# Reshaping a Minibinder for a PIN-Family Protein

The target is a putative PIN-family toxin component of a toxin-antitoxin system from Candidatus Roizmanbacteria, possibly a single domain of that protein. Its site spans helices and loops, with a hydrophobic patch beside a cluster of acidic side chains.

Target sequence: MEQIPIFLDTDVIISALISSKGAAFTILNNQMLQKIVSKYIVEEVTEVCRRLKISKQKQSTLKNLTQISVQLKKEELMKTFAGYVLDQEDCHVVAGAVISGTKFLLTYNLKDYRTLKISNDLSVMVMSPGTFLQYLRSL

Starting minibinder, 66 residues: MEEDIYKNFIEELKKNRGGPRARIFRRIFRVFYRISPEFREFLKKFNKVLEGDPELKKFIEKLIKE

The predicted pose of the binder on its target:
Amino acid sequence: MEQIPIFLDTDVIISALISSKGAAFTILNNQMLQKIVSKYIVEEVTEVCRRLKISKQKQSTLKNLTQISVQLKKEELMKTFAGYVLDQEDCHVVAGAVISGTKFLLTYNLKDYRTLKISNDLSVMVMSPGTFLQYLRSL
Amino acid sequence: MEEDIYKNFIEELKKNRGGPRARIFRRIFRVFYRISPEFREFLKKFNKVLEGDPELKKFIEKLIKE
């Protein structure tokens, strides 16, 4: 009954919406996982869905997302989290994972995250969806 | 239906090739190219359209290599 909390980057969510054949879709449909996002992730997903014309029917896979509050504005997040990312527009992703209290941040965009520094300083493991599924199977 | 989304994807890249508003679309493109055989097959079929737009073709080839 206890779910494993995971924080999802935008690219994982979009991948699950576009394709039912992959780790992202499997993760979003796994009831043993608590899928956590911030308002910033929801805003990015919403804009991408609007511009790609992703149907409301496809968006039904998002019904089980848990949205947490990130009270800091993006500018403050950039000041605090700049040292953990190569692209400052991704600071909000690291912030969301930390604030939500999750140990897992899932992304396909691993190159933009300083994963060792994030793990050492913030106790968050940054993984691809596929690597995370392998981790789950090893439990 | 997936092909319609892929077509919209390419149109977004065509409209917004170098701007900051295309940042997330460029990232998702690279992700899908890497992980989706279906998307790669779509791009092969779409090749005739790319031949008619050499700048878009060059941009897409750059994204694939990044």
């Amino acid at each position: 009954m206890e779910q494993i909390p995971i924080f999802l980057d935008t690219d994982v969510i979009i991948s699950a919406l576009i394709s039912s054949k992959g780790a992202a879709f499997t993760i979003l449909n796994n009831q043993m996982l608590q899928k956590i996002v911030s308002k910033y992730i929801v805003e990015e997903v919403t804009e991408v869905c609007r511009r790609l014309k992703i149907s409301k029917q496809k968006q039904s896979t998002l019904k089980n997302l848990t949205q947490i509050s990130v009270q800091l504005k993006k500018e403050e997040l950039m000041k605090t989290f700049a040292g953990y990312v190569l692209d400052q527009e991704d600071c909000h992703v690291v912030a969301g994972a930390v604030i939500s209290g999750t140990k897992f941040l899932l992304t396909y965009n691993l190159k933009d995250y300083r994963t060792l520094k994030i793990s050492n300083d913030l106790s968050v493991m940054v993984m691809s969806p596929g690597t995370f599924l392998q981790y789950l199977r090893s439990l | 239906m997936e092909e319609d989304i892929y077509k919209n994807f390419i149109e977004e890249l065509k409209k917004n090739r170098g701007g900051p508003r295309a940042r997330i679309f460029r990232r998702i493109f690279r992700v899908f190219y890497r992980i989706s055989p279906e998307f790669r097959e779509f791009l092969k079929k779409f090749n005739k359209v790319l031949e008619g737009d050499p700048e878009l073709k060059k941009f897409i080839e750059k994204l694939i290599k990044e």

All structures and binding outcomes here are computed, and none rests on an experiment. Each mutant is made from, and compared with, the best design so far, called the reference.

## R23->N and F32->Y

Problem: Binder R23 forms salt bridges with target E44, D87 and D90, while binder F32 rests against target S15 and I18. What do asparagine and tyrosine do in their places?

Solution: The pair is predicted to be severely damaging, and no reliable binding arrangement emerges. Lost charge attraction is a plausible cause, but the added hydroxyl could also contribute.

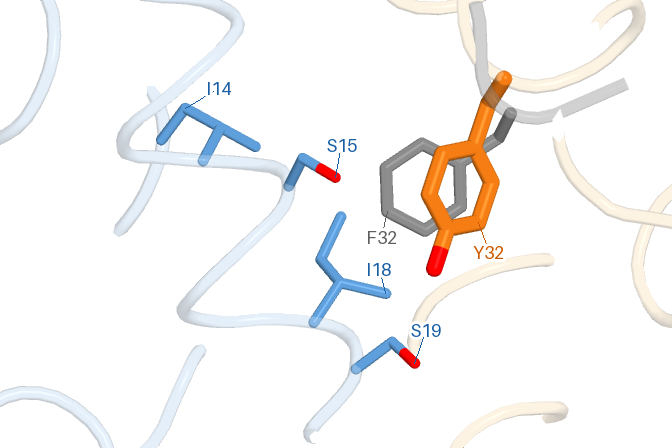
F32->Y beside target I14, S15, I18 and S19, with the old side chain gray, the new one orange and target residues blue. In every panel, a dashed line is a polar contact in that particular model; a bond that most other predictions lack is treated as absent in the text.

## E2->K and R27->E

Problem: Binder E2 grazes target I18, S19 and S20. Binder R27 pairs with target D9 and D90 and touches N109. What if both charges are reversed?

Solution: This mutant is predicted to be highly damaging, leaving the binder's placement uncertain. Glutamate at 27 probably repels the target's aspartates, although neither replacement is tested alone.

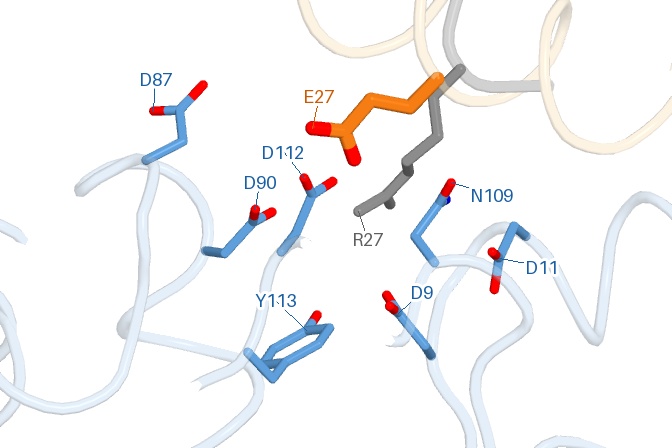
R27->E among target D9, D11, D87, D90 and N109.

## S36->D

Problem: Binder S36 lies in a loop without lasting target contact. How does aspartate fare there?

Solution: It is predicted to be tolerated, and the reference stands. Aspartate also stays clear of the target, which may explain why its charge matters little.

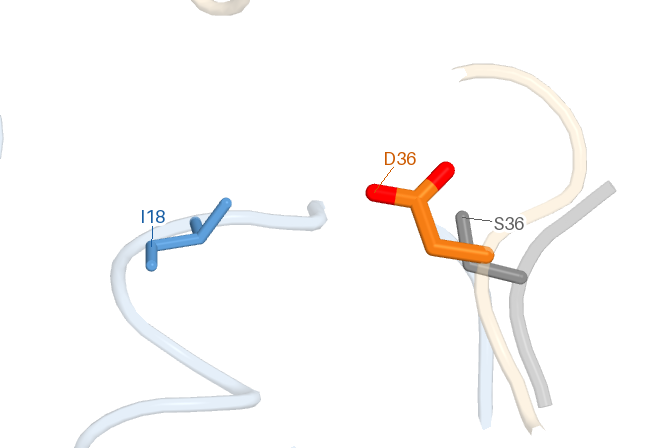
S36->D with target I18.

## F32->L

Problem: Binder F32, on the second helix, meets target S15 and I18. What happens when leucine replaces the ring?

Solution: Leucine is predicted to be tolerated, with no gain, so F32 stays. It keeps contact with target I18 but loses S15, suggesting that a smaller hydrophobic side chain suffices.

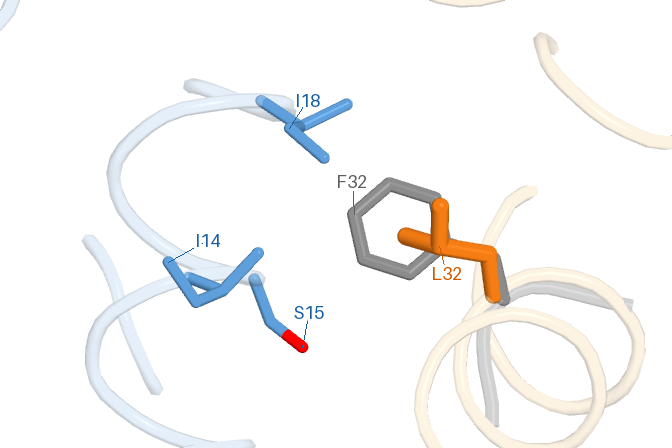
F32->L beside target I14, S15 and I18.

## I28->M

Problem: Binder I28, also on the second helix, sits against target I14. What does a longer, unbranched side chain change?

Solution: Methionine is predicted to be advantageous, and this mutant becomes the reference. M28 reaches target D11 as well as I14, and binder I5 gains target L52. A side chain without isoleucine's branch near the backbone may fit this surface more easily.

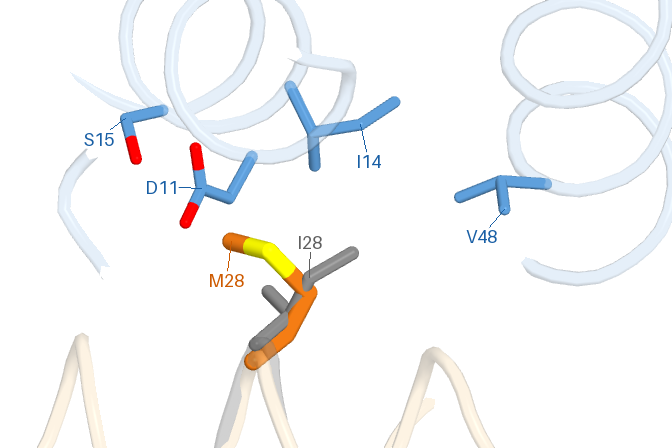
I28->M with target D11, I14, S15 and V48.

## F39->Y

Problem: Binder F39, on the third helix, has no persistent target contact. Does adding a hydroxyl matter?

Solution: The replacement is predicted to be severely damaging. Y39 remains off the interface, yet contacts shift elsewhere: binder I5 loses target L52, for example, while binder R27 gains a hydrogen bond to target Y113. No direct contact explains the result, though the hydroxyl may disturb the binder's own packing.

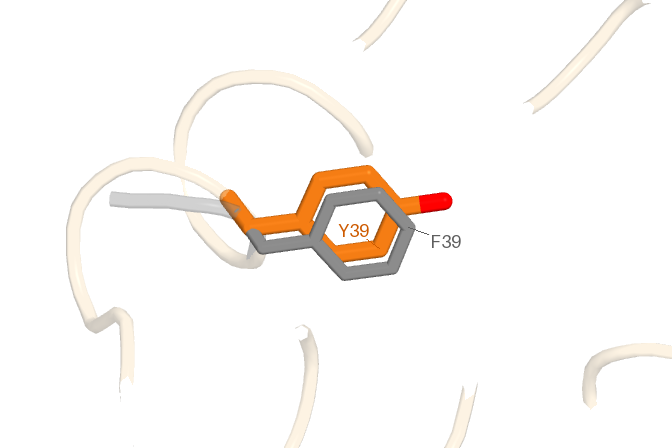
F39->Y, with no target residue near enough to draw.

## R21->M and E38->A

Problem: Binder R21 makes a backbone hydrogen bond with target R51, bringing like charges close. Binder E38 forms a salt bridge with target K21. What follows from making both binder residues neutral?

Solution: Together they are predicted to be tolerated, and neither is kept. M21 lies against target E47, V48 and R51, while A38 loses the bridge. New packing and reduced repulsion may offset that loss.

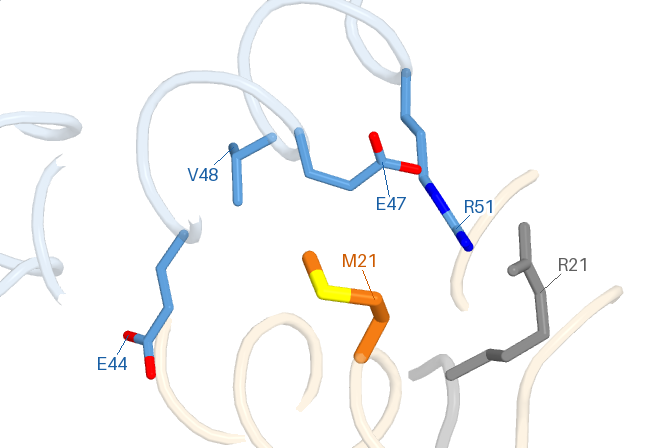
R21->M near target E44, E47, V48 and R51.

## N8->S and F32->K

Problem: Binder N8, on the first helix, touches target L52 and hydrogen-bonds to its backbone. Binder F32 covers target S15 and I18. How do serine and lysine compare?

Solution: The combination is predicted to be strongly damaging, and no convincing complex forms in the model. Placing a charge against target I18 is probably costly, and serine may be too short to preserve the hydrogen bond.

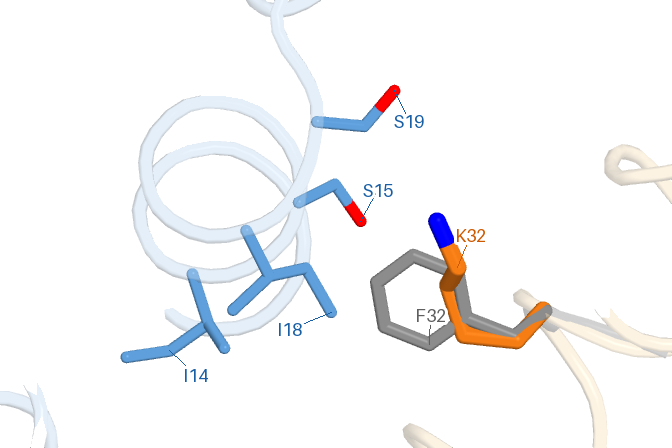
F32->K beside target I14, S15, I18 and S19.

## R23->G and F25->I

Problem: On the second helix, binder R23 bridges to target E44, D87 and D90, and binder F25 nestles against target V48, R51 and L52. What comes of glycine and isoleucine?

Solution: This mutant is predicted to be damaging. G23 loses the bridges, while I25 keeps target R51 and L52 but misses V48. Either loss could account for the decline.

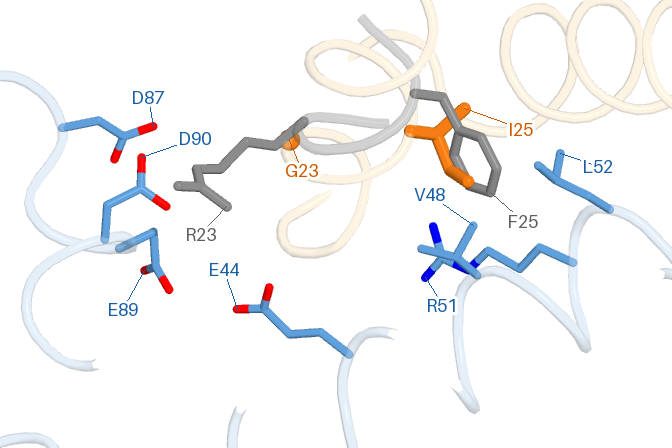
F25->I and R23->G with target E44, V48, R51, L52, D87 and D90.

## F25->I and R27->I

Problem: Binder F25 contacts target V48, R51 and L52, and binder R27 pairs with target D9 and D90. What if both become isoleucine?

Solution: The effect is predicted to be severely damaging. The binder shifts, I25 only brushes target R51, and I27 meets target T10 and D11 without salt bridges. Losing aromatic packing and charge pairing together probably loosens its seating.

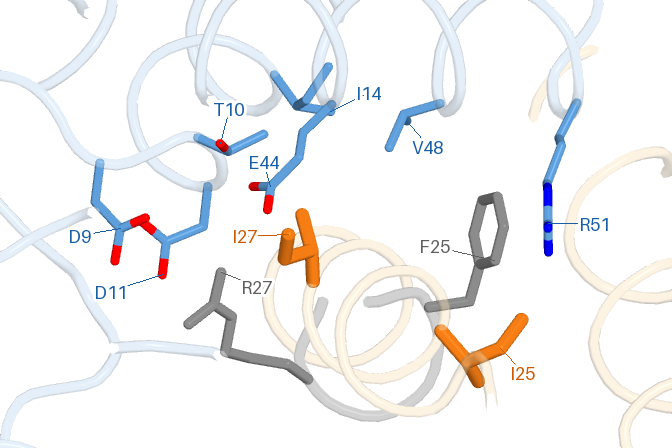
R27->I and F25->I with target D9, T10, D11, V48 and R51.

## R23->G and E38->I

Problem: Binder R23 pairs with target E44, D87 and D90, and binder E38 with target K21. How does a mutant with glycine and isoleucine here fare?

Solution: It is predicted to be highly damaging. Neither new residue holds a target contact, and binder F25 loses target V48 and L52. Since an earlier mutant gives up E38 at no net cost, R23->G is the likelier cause, though isoleucine may add its own penalty.

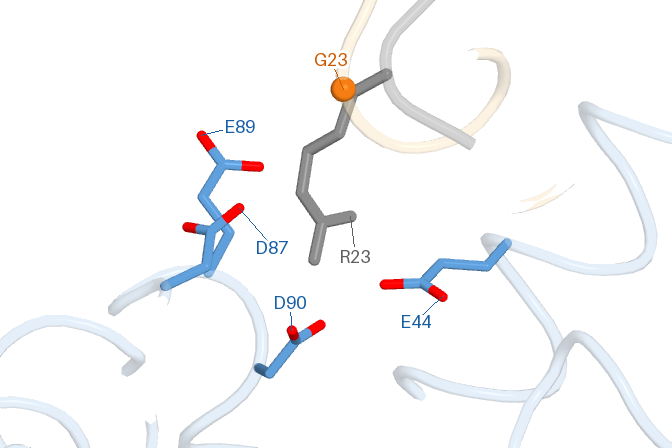
R23->G with target E44, D87, E89 and D90.

## R23->K

Problem: Binder R23 engages target E44, D87, E89 and D90. What happens with lysine, which carries the same charge?

Solution: Lysine is predicted to be damaging. Of those partners it retains only D87. Arginine's broad guanidinium group probably suits this acidic cluster better than lysine's compact amine.

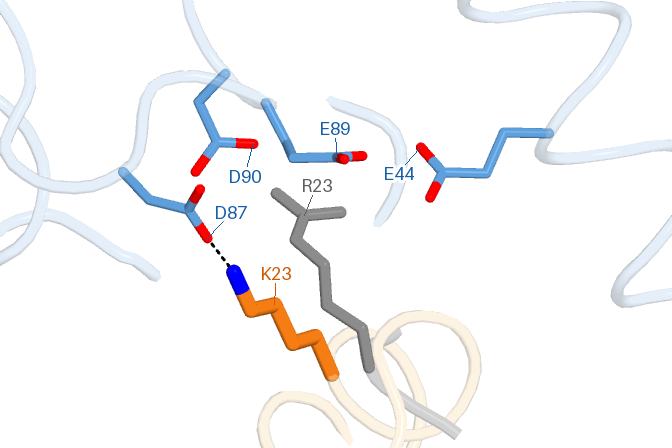
R23->K with target E44, D87, E89 and D90.

## E12->G

Problem: Binder E12, on the first helix, lies against target R51 in a salt bridge. What does glycine do here?

Solution: This single replacement is predicted to be severely damaging. The bridge disappears, and binder F25 loses target V48. Lost charge pairing and glycine's tendency to destabilize helices may both contribute.

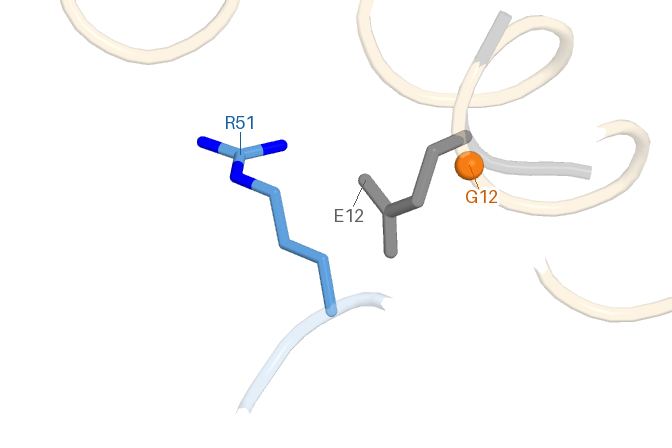
E12->G beside target R51.

## E2->N and V31->I

Problem: Binder E2, in a loop, skims target I18, and binder V31, on the second helix, touches target Y108. What do asparagine and isoleucine bring?

Solution: The pair is predicted to be advantageous, and both join M28 in the reference. I31 contacts target D11 as well as Y108, whereas N2 only grazes target I18 and K58. Fuller packing at 31 is a plausible reason, but the replacements' effects cannot be separated.

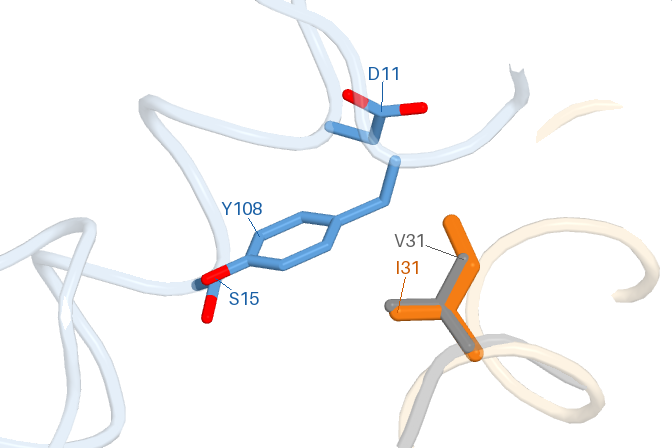
V31->I with target D11, S15 and Y108.

## E12->T and F32->S

Problem: Binder E12 pairs with target R51, and binder F32 rests on target S15 and I18. How do small polar residues serve at these positions?

Solution: They are predicted to be strongly damaging together. T12 touches target R51 and hydrogen-bonds to its backbone, while S32 makes no lasting contact. That hydrogen bond apparently cannot repay the lost salt bridge and hydrophobic cover.

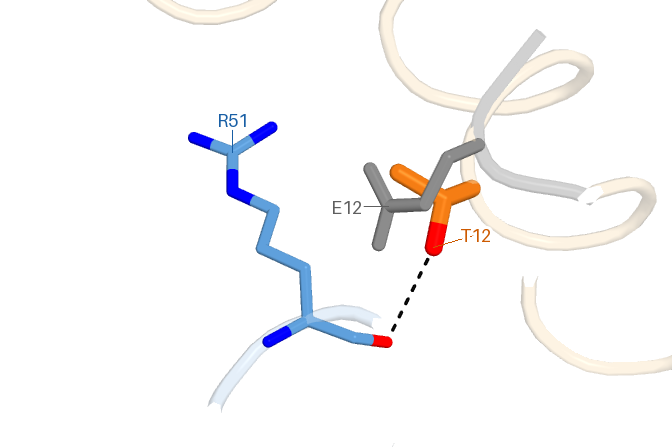
E12->T beside target R51.

## N16->Y and M28->L

Problem: Binder N16, on the first helix, scarcely reaches target R51, and binder M28 contacts target D11 and I14. What changes with tyrosine and leucine?

Solution: This mutant is predicted to be advantageous and becomes the reference. Y16 still only brushes target R51, L28 keeps methionine's partners, and binder F32 gains target I14. Leucine, also unbranched near the backbone, may offer a similar fit with less flexibility, though tyrosine could share the credit.

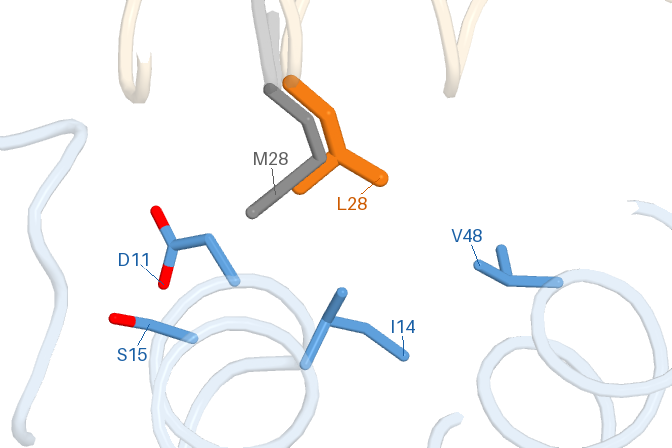
M28->L with target D11, I14, S15 and V48.

## M1->S and F39->Y

Problem: Binder M1 lightly touches target K58, and binder F39 has no steady target partner. How do serine and tyrosine affect this reference?

Solution: The pair is predicted to be damaging and is not kept. Neither new residue holds on to the target, so contacts explain little. The result agrees with the earlier penalty for F39->Y alone.

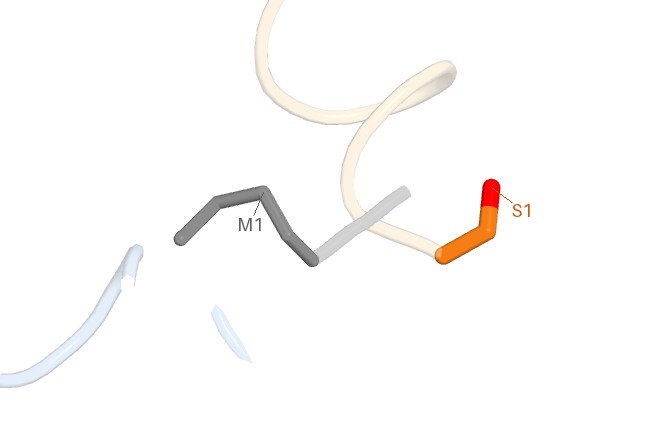
M1->S, with the old binder laid onto the new pose and no target residue near enough to draw.

## The resulting design

The best design carries E2->N, N16->Y, I28->L and V31->I. Together these are predicted to be strongly advantageous over the start, and the interface is modelled with confidence.

Final sequence: MNEDIYKNFIEELKKYRGGPRARIFRRLFRIFYRISPEFREFLKKFNKVLEGDPELKKFIEKLIKE

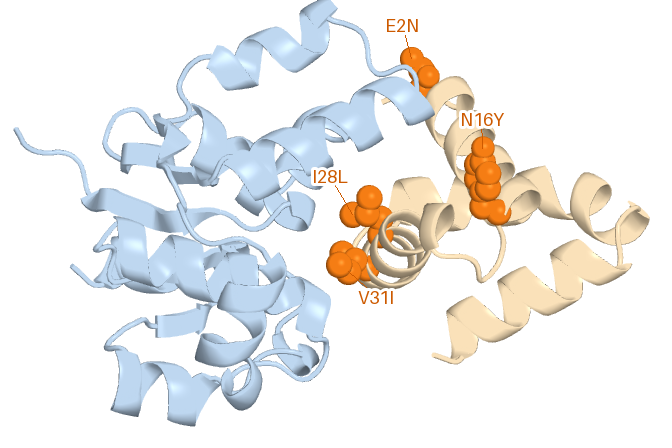
The whole final complex, target pale blue and binder pale orange, with side chains that differ from the start as orange spheres.

## What this target wants from a binder

The predictions favor complementary charges around a hydrophobic center. Arginines at binder positions 23 and 27 face the acidic cluster around target D87 and D90, and glutamate at 12 pairs with target R51. Nearby, binder N8 hydrogen-bonds to the backbone of target L52.

Binder I5, Y6, F9, I24 and F25 cover the surface formed by target I18, V48 and L52. Against target I14, methionine at 28 is favored over isoleucine, and leucine does well in combination with Y16. Position 32 accepts phenylalanine or leucine. Isoleucine at 31, favored together with N2, joins binder R34 and I35 at target Y108.

The predictions argue against lysine at 23, glycine at 12 and tyrosine at 39, even though that last position lies off the interface. With less certainty, because the evidence comes from paired replacements, they also disfavor removing either arginine's positive charge, trading the ring at 25 for isoleucine, and placing a polar or charged side chain at 32.